# Fitting a minibinder to a DUF427 protein

The starting design is a helical, 92-residue minibinder that lays its second helix against the target, a DUF427 domain-containing protein from Tautonia. All structures and outcomes here are computed, not measured.

Target: MSNPHQITIEPVAGRVLVTYADKTIADSTRALALKEGAMATAYYLPREDVVMAAMDRGERSTHCPFKGDASYFRLSVGDRVIDDVAWSYEDPRAEVAAIKDHLSFDRDKVGAIVVQ

Starting binder: RKLRKSSEEIREEFEELSEEIEEIIEEPQEPGLRDIYSQAVYFVEKYMDYEEMEEYVEEKLRGKSYGKEAYRRKLLRAIKEFLELRIEELLQ

Along that helix, binder E30 and P31 meet target W87, D35 hydrogen-bonds to target T62 and Y89, and Y37 and Y42 lean on target loops. Each variant mutates the running best binder, initially this design.

## Y37D

Problem: Binder Y37 rests against target H5, G37, A38 and M39 and hydrogen-bonds to the A38 backbone. Is Y37D predicted to be less sticky?

Solution: Yes, it is predicted less sticky and is dropped. No reliable pose emerges, but a short, charged aspartate probably cannot replace the ring's packing.

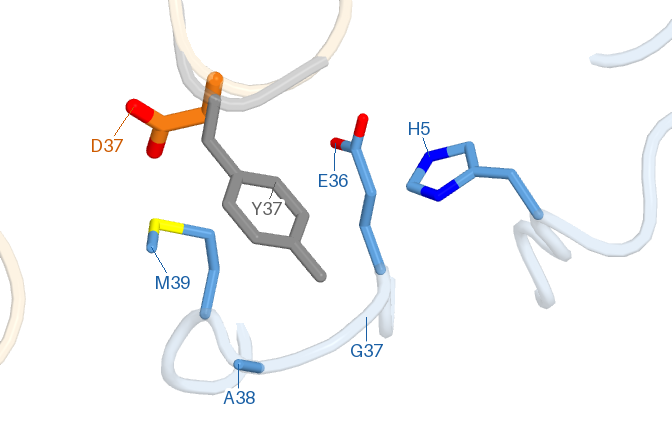
Y37D overlaid on the earlier pose near target H5, A38 and M39, with the old side chain gray, the new orange and target residues blue. Each close-up shows one of several predicted models, with close polar atoms joined by dashes; the text counts only contacts that most of the models share.

## I24E

Problem: Binder I24, in helix 1, has no lasting target contact. How does I24E compare with the running best?

Solution: Predicted binding is weaker, so isoleucine stays. The pose is uncertain and contacts offer no explanation; the charge might disturb the binder's own fold.

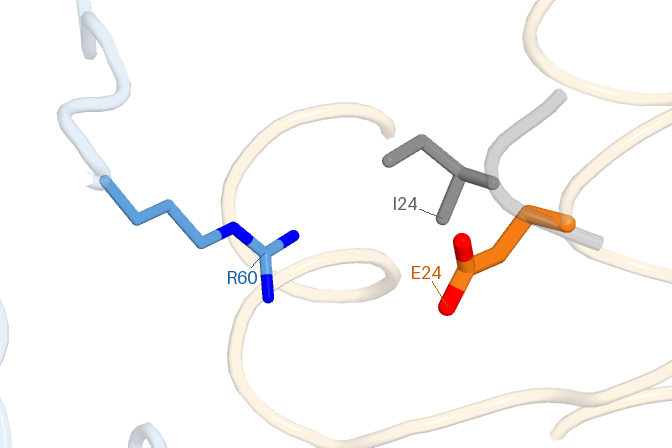
I24E with target R60.

## E26A

Problem: Binder E26, also in helix 1, likewise lacks a steady target contact. Should we expect E26A to gain or lose affinity?

Solution: A gain is predicted, and E26A becomes the running best. Alanine makes no steady contact either, so the interface does not explain the benefit.

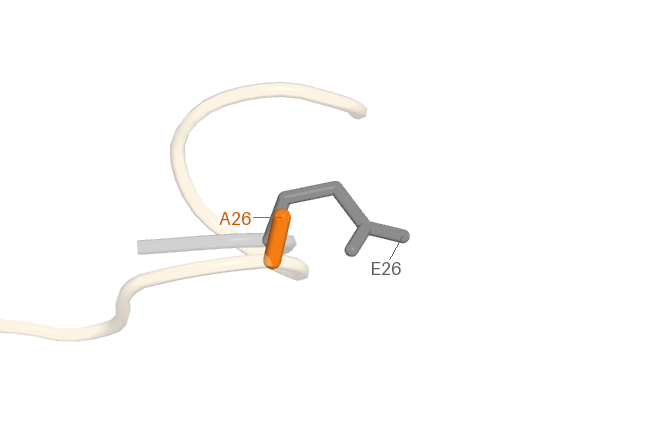
E26A, with no target residue close enough to draw.

## P31G

Problem: Binder P31, early in helix 2, sits against target Y72 and W87. Which way does predicted affinity move with P31G?

Solution: Sharply upward, and P31G is kept. Glycine only grazes target T62, Y72 and W87, while binder E30 gains packing against target R107 and a hydrogen bond to its backbone, despite nearing negative D106. Removing the proline ring may let this helix end settle better.

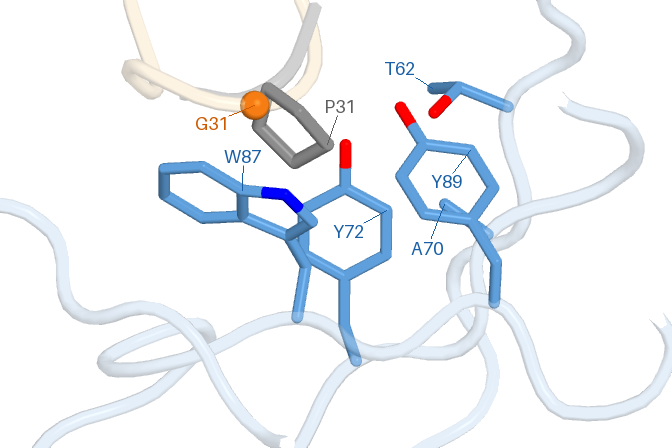
P31G among target T62, Y72 and W87.

## S38R

Problem: Binder S38, in helix 2, hydrogen-bonds to target E36 and touches C64 and F66. Does S38R make the modelled binder less sticky?

Solution: Yes, it is predicted far less sticky and is discarded. No dependable pose is found; arginine is plausibly too bulky for this space.

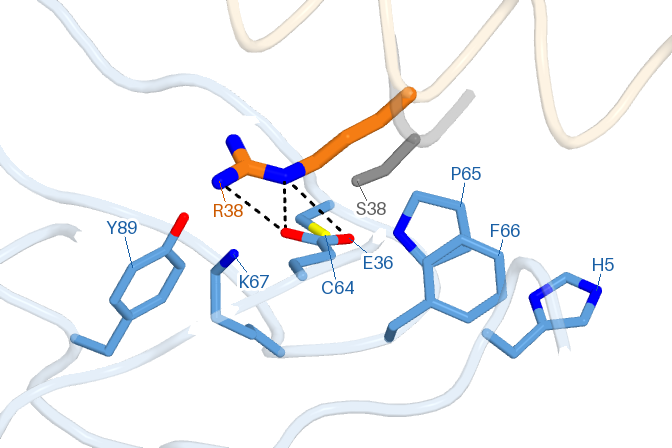
S38R near target E36, C64 and F66.

## Q29K and E69I

Problem: Binder Q29, in a loop, lies against target R60; binder E69, in helix 4, sits near target D108. Describe the binding with Q29K and E69I together.

Solution: It is predicted to be much weaker, and neither mutation is kept. The pose is unresolved. Lysine might repel target R60, but the pair does not separate the causes.

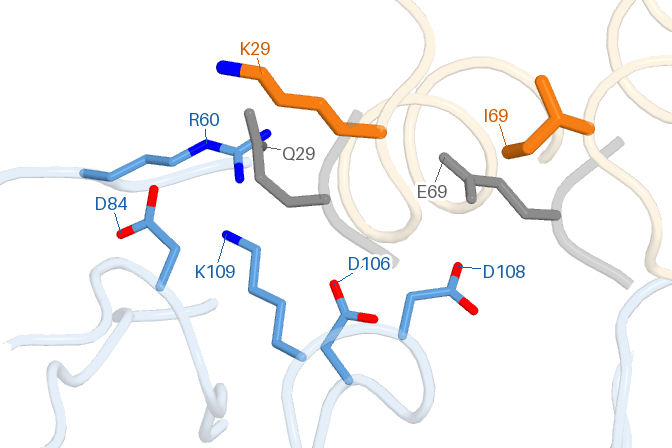
Q29K and E69I with target R60 and D108.

## S7K and R34Q

Problem: Binder S7, in helix 1, has no stable target contact. Binder R34, in helix 2, contacts target M39, A42 and W87 and hydrogen-bonds to the A40 backbone, near positive R107. Is S7K with R34Q likely to gain or lose affinity?

Solution: A large loss is predicted, so the running best stands. K7 remains unengaged, while Q34 merely brushes arginine's packing partners. Losing that reach and hydrogen bond is a plausible cause, though this variant cannot isolate it.

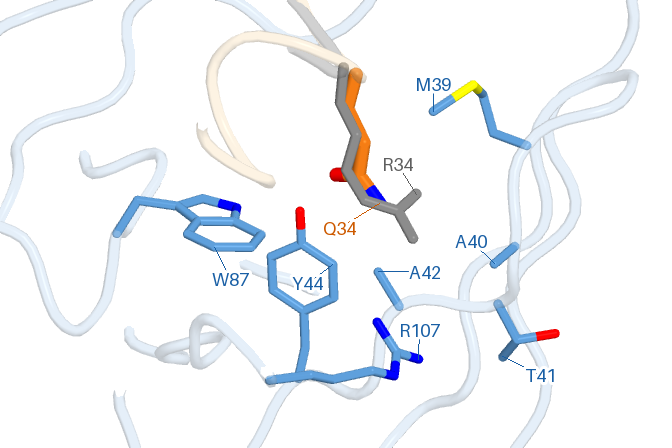
R34Q beside target M39, A40, A42 and W87.

## Q39K

Problem: Binder Q39, in helix 2, hydrogen-bonds to the backbone of target H63. Where does computed affinity go with Q39K?

Solution: Steeply downward, so glutamine stays. Lysine hardly meets target H63 and P65, and binder D35 loses its packing against target Y89. The amide's hydrogen bond probably helps seat this stretch of helix.

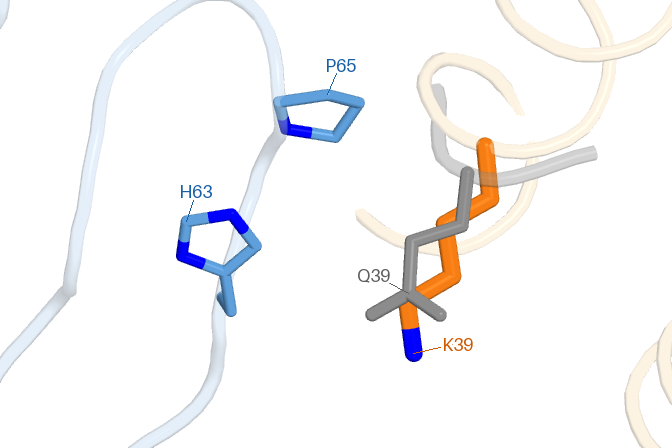
Q39K beside target H63 and P65.

## Y42N

Problem: Binder Y42, in helix 2, leans on target P65 and F66. Do you expect Y42N to be less sticky?

Solution: It is modelled as less sticky and is set aside. Asparagine still touches both residues and binder S38 reaches target P65, but D35 loses packing against target Y89. A small amide likely covers this hydrophobic patch less well than a ring.

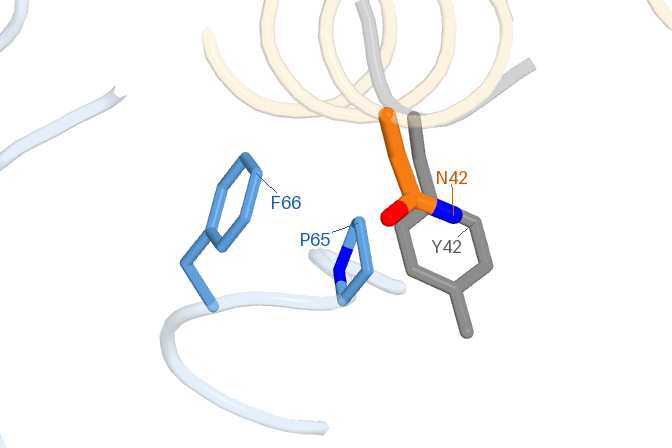
Y42N against target P65 and F66.

## D35F

Problem: Binder D35, in helix 2, nestles against target C64 and hydrogen-bonds to target T62, Y89 and the H63 backbone. How does D35F bind relative to the running best?

Solution: Far more weakly, by prediction, and it is dropped. Phenylalanine touches only target T62, and binder E30 loses its packing on target W87 as nearby contacts rearrange. The ring cannot supply aspartate's hydrogen bonds, which probably anchor the helix.

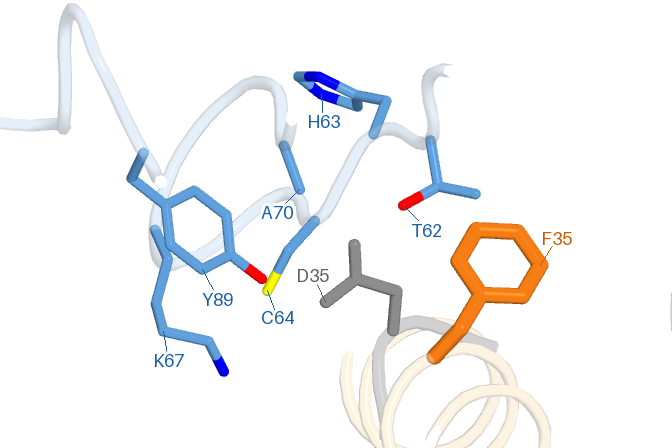
D35F among target T62, H63, C64 and Y89.

## G32V and Y37V

Problem: In helix 2, the binder's G32 backbone hydrogen-bonds to target Y72, while Y37 contacts target A38 and M39 and bonds to the A38 backbone. Assess the affinity of G32V with Y37V.

Solution: A loss is predicted, and neither is retained. V32 keeps its backbone bond and adds packing against target R60, T62 and Y72, but V37 reaches only target M39. Binder Q29 trades target R60 for K109. Losing tyrosine may be the cost, as with Y37D, though either mutation could contribute.

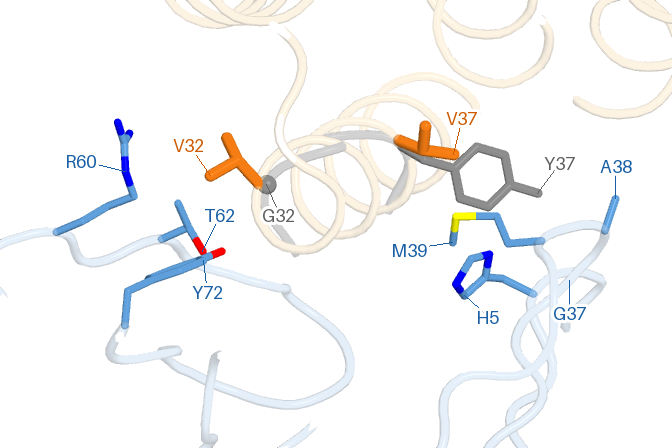
G32V and Y37V with target A38, M39, R60 and Y72.

## D35E

Problem: Return to binder D35 and its hydrogen bonds with target T62, H63 and Y89. In which direction does D35E move predicted affinity?

Solution: Far downward, so aspartate remains. Glutamate keeps only packing against target T62, and binder E30 again leaves target W87. Since both glutamate and phenylalanine lose the bonds, the site seems to need a carboxylate at aspartate's exact reach.

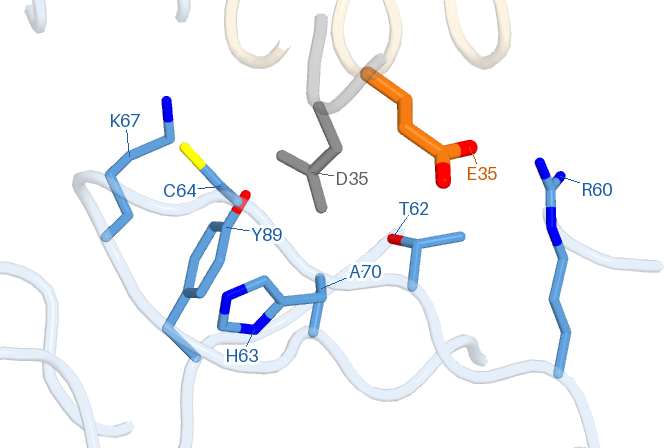
D35E among target T62, H63, K67 and Y89.

## E69R

Problem: Binder E69, in helix 4, lies near target D108, which is also negative. Does E69R lower the predicted stickiness?

Solution: No, the binder is predicted stickier, and E69R joins the running best. Arginine rests against target D108 and forms a salt bridge, presumably replacing repulsion with attraction.

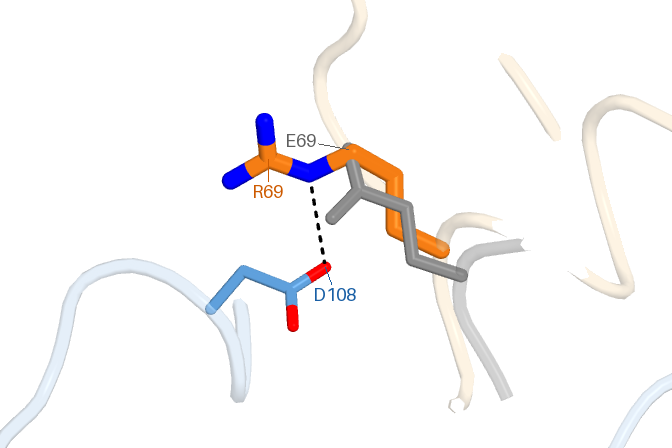
E69R beside target D108.

## Q29G

Problem: The binder's loop residue Q29 still touches target R60. Describe how Q29G binds compared with the running best.

Solution: Computed binding is weaker, so glutamine stays. Glycine only skims target D106, D108 and K109, and binder D35, Y37 and E45 lose packing against target Y89, H5 and P4, respectively. Glutamine may steady the placement of the whole helix.

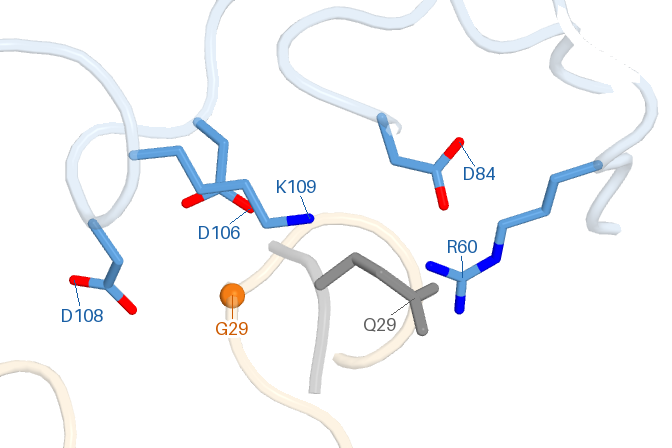
Q29G with target R60, D106, D108 and K109.

## E8A and S38G

Problem: Binder E8, in helix 1, has no persistent target contact; binder S38 now hydrogen-bonds to target H5 and E36 and touches F66. Is E8A with S38G likely to gain or lose affinity?

Solution: A gain is predicted, and both are carried forward. A8 remains unengaged, and G38 lightly meets target C64, P65 and F66. Taken with S38R, this suggests that position 38 suits a small residue, although E8A could contribute.

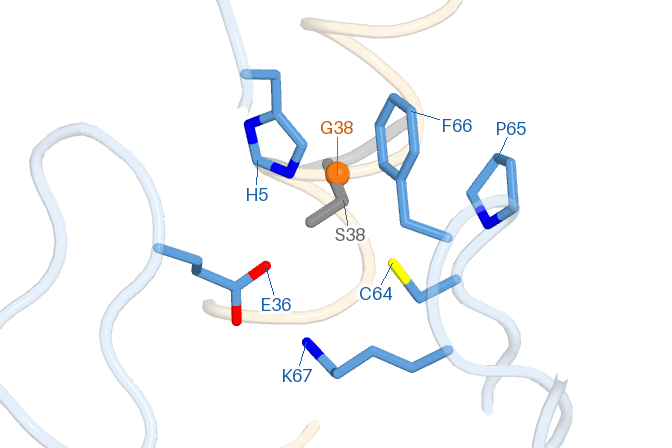
S38G near target C64, P65 and F66.

## S7K

Problem: Binder S7 still makes no steady target contact from helix 1. Which way does predicted affinity move with S7K alone?

Solution: It stays about level, and the running best is unchanged. Lysine finds no lasting partner, though binder Y50 gains contact with target H5. This points to R34Q as the likely cause of the earlier paired loss.

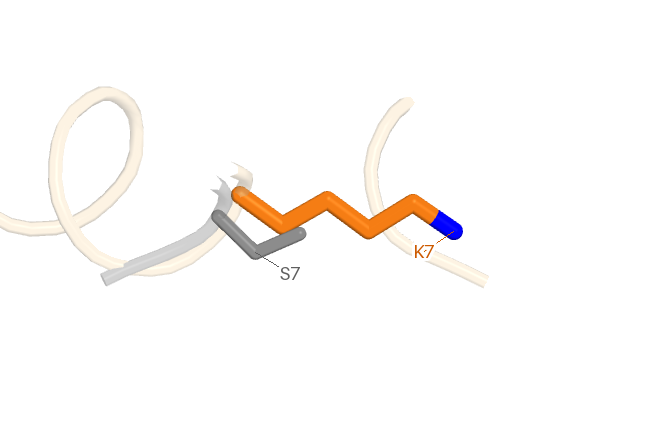
S7K, with no target residue within drawing range.

## R69Q and L75Y

Problem: In helix 4, binder R69 forms a salt bridge with target D108, and L75 touches target A38. Are R69Q and L75Y together expected to make the binder less sticky?

Solution: No, it is predicted about equally sticky, and neither is adopted. Q69 scarcely reaches target D108, and Y75 just grazes target M39. Perhaps removing the negative charge at 69 matters more than the salt bridge, unless the two mutations offset each other.

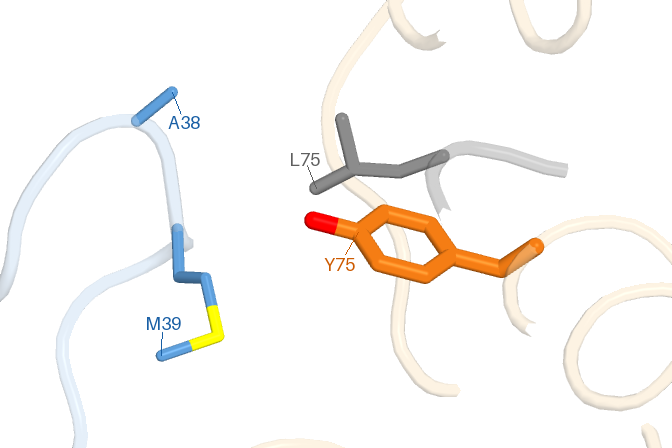
L75Y near target A38 and M39.

## E30S

Problem: Binder E30, opening helix 2, contacts target W87, D106 and R107, with hydrogen bonds to the latter two and a salt bridge to R107, though D106 shares its charge. How does E30S compare with the running best?

Solution: Predicted binding is much weaker, so glutamate stays. Serine manages only a glancing contact with target R60, probably lacking the length and charge to hold this network.

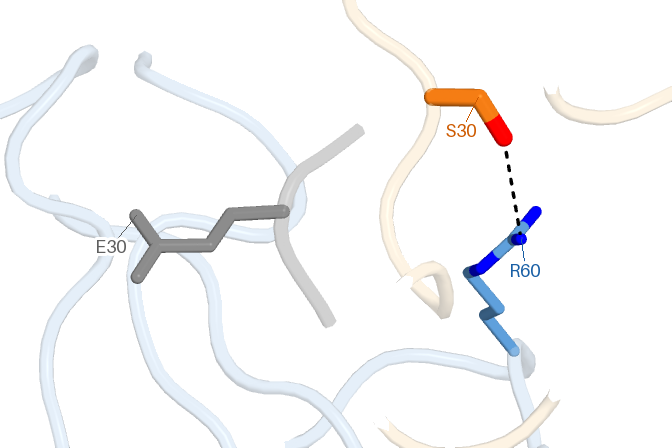
E30S near target R60, with the old binder overlaid on the new pose.

## The final design

The overall best carries E8A, E26A, P31G, S38G and E69R. Its interface is confidently modelled, and it is predicted to bind far better than the start.

Final binder: RKLRKSSAEIREEFEELSEEIEEIIAEPQEGGLRDIYGQAVYFVEKYMDYEEMEEYVEEKLRGKSYGKRAYRRKLLRAIKEFLELRIEELLQ

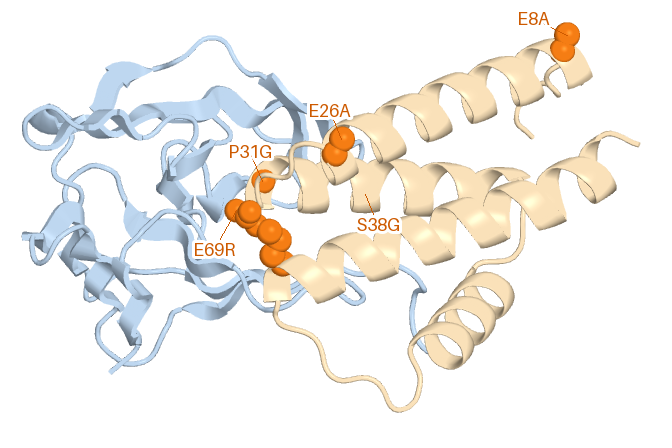
The final complex, with the target pale blue, the binder pale orange and side chains that differ from the start as orange spheres.

## What this target wants

The predictions favor an interface carried by binder helix 2, with precisely sized polar groups: glutamate at 30 for target R107, aspartate at 35 for target T62 and Y89, glutamine at 39 for the target H63 backbone, and probably arginine at 34. They favor tyrosines at 37 and 42 to cover the target loops around M39 and F66, with glutamine at 29 against target R60.

They also favor glycine at binder position 31, probably a small residue at 38, and arginine, or perhaps a neutral amide, at 69. They argue against bulk at 38, an acid facing target D108, smaller replacements for the interface tyrosines, and even a modest lengthening of the aspartate at 35.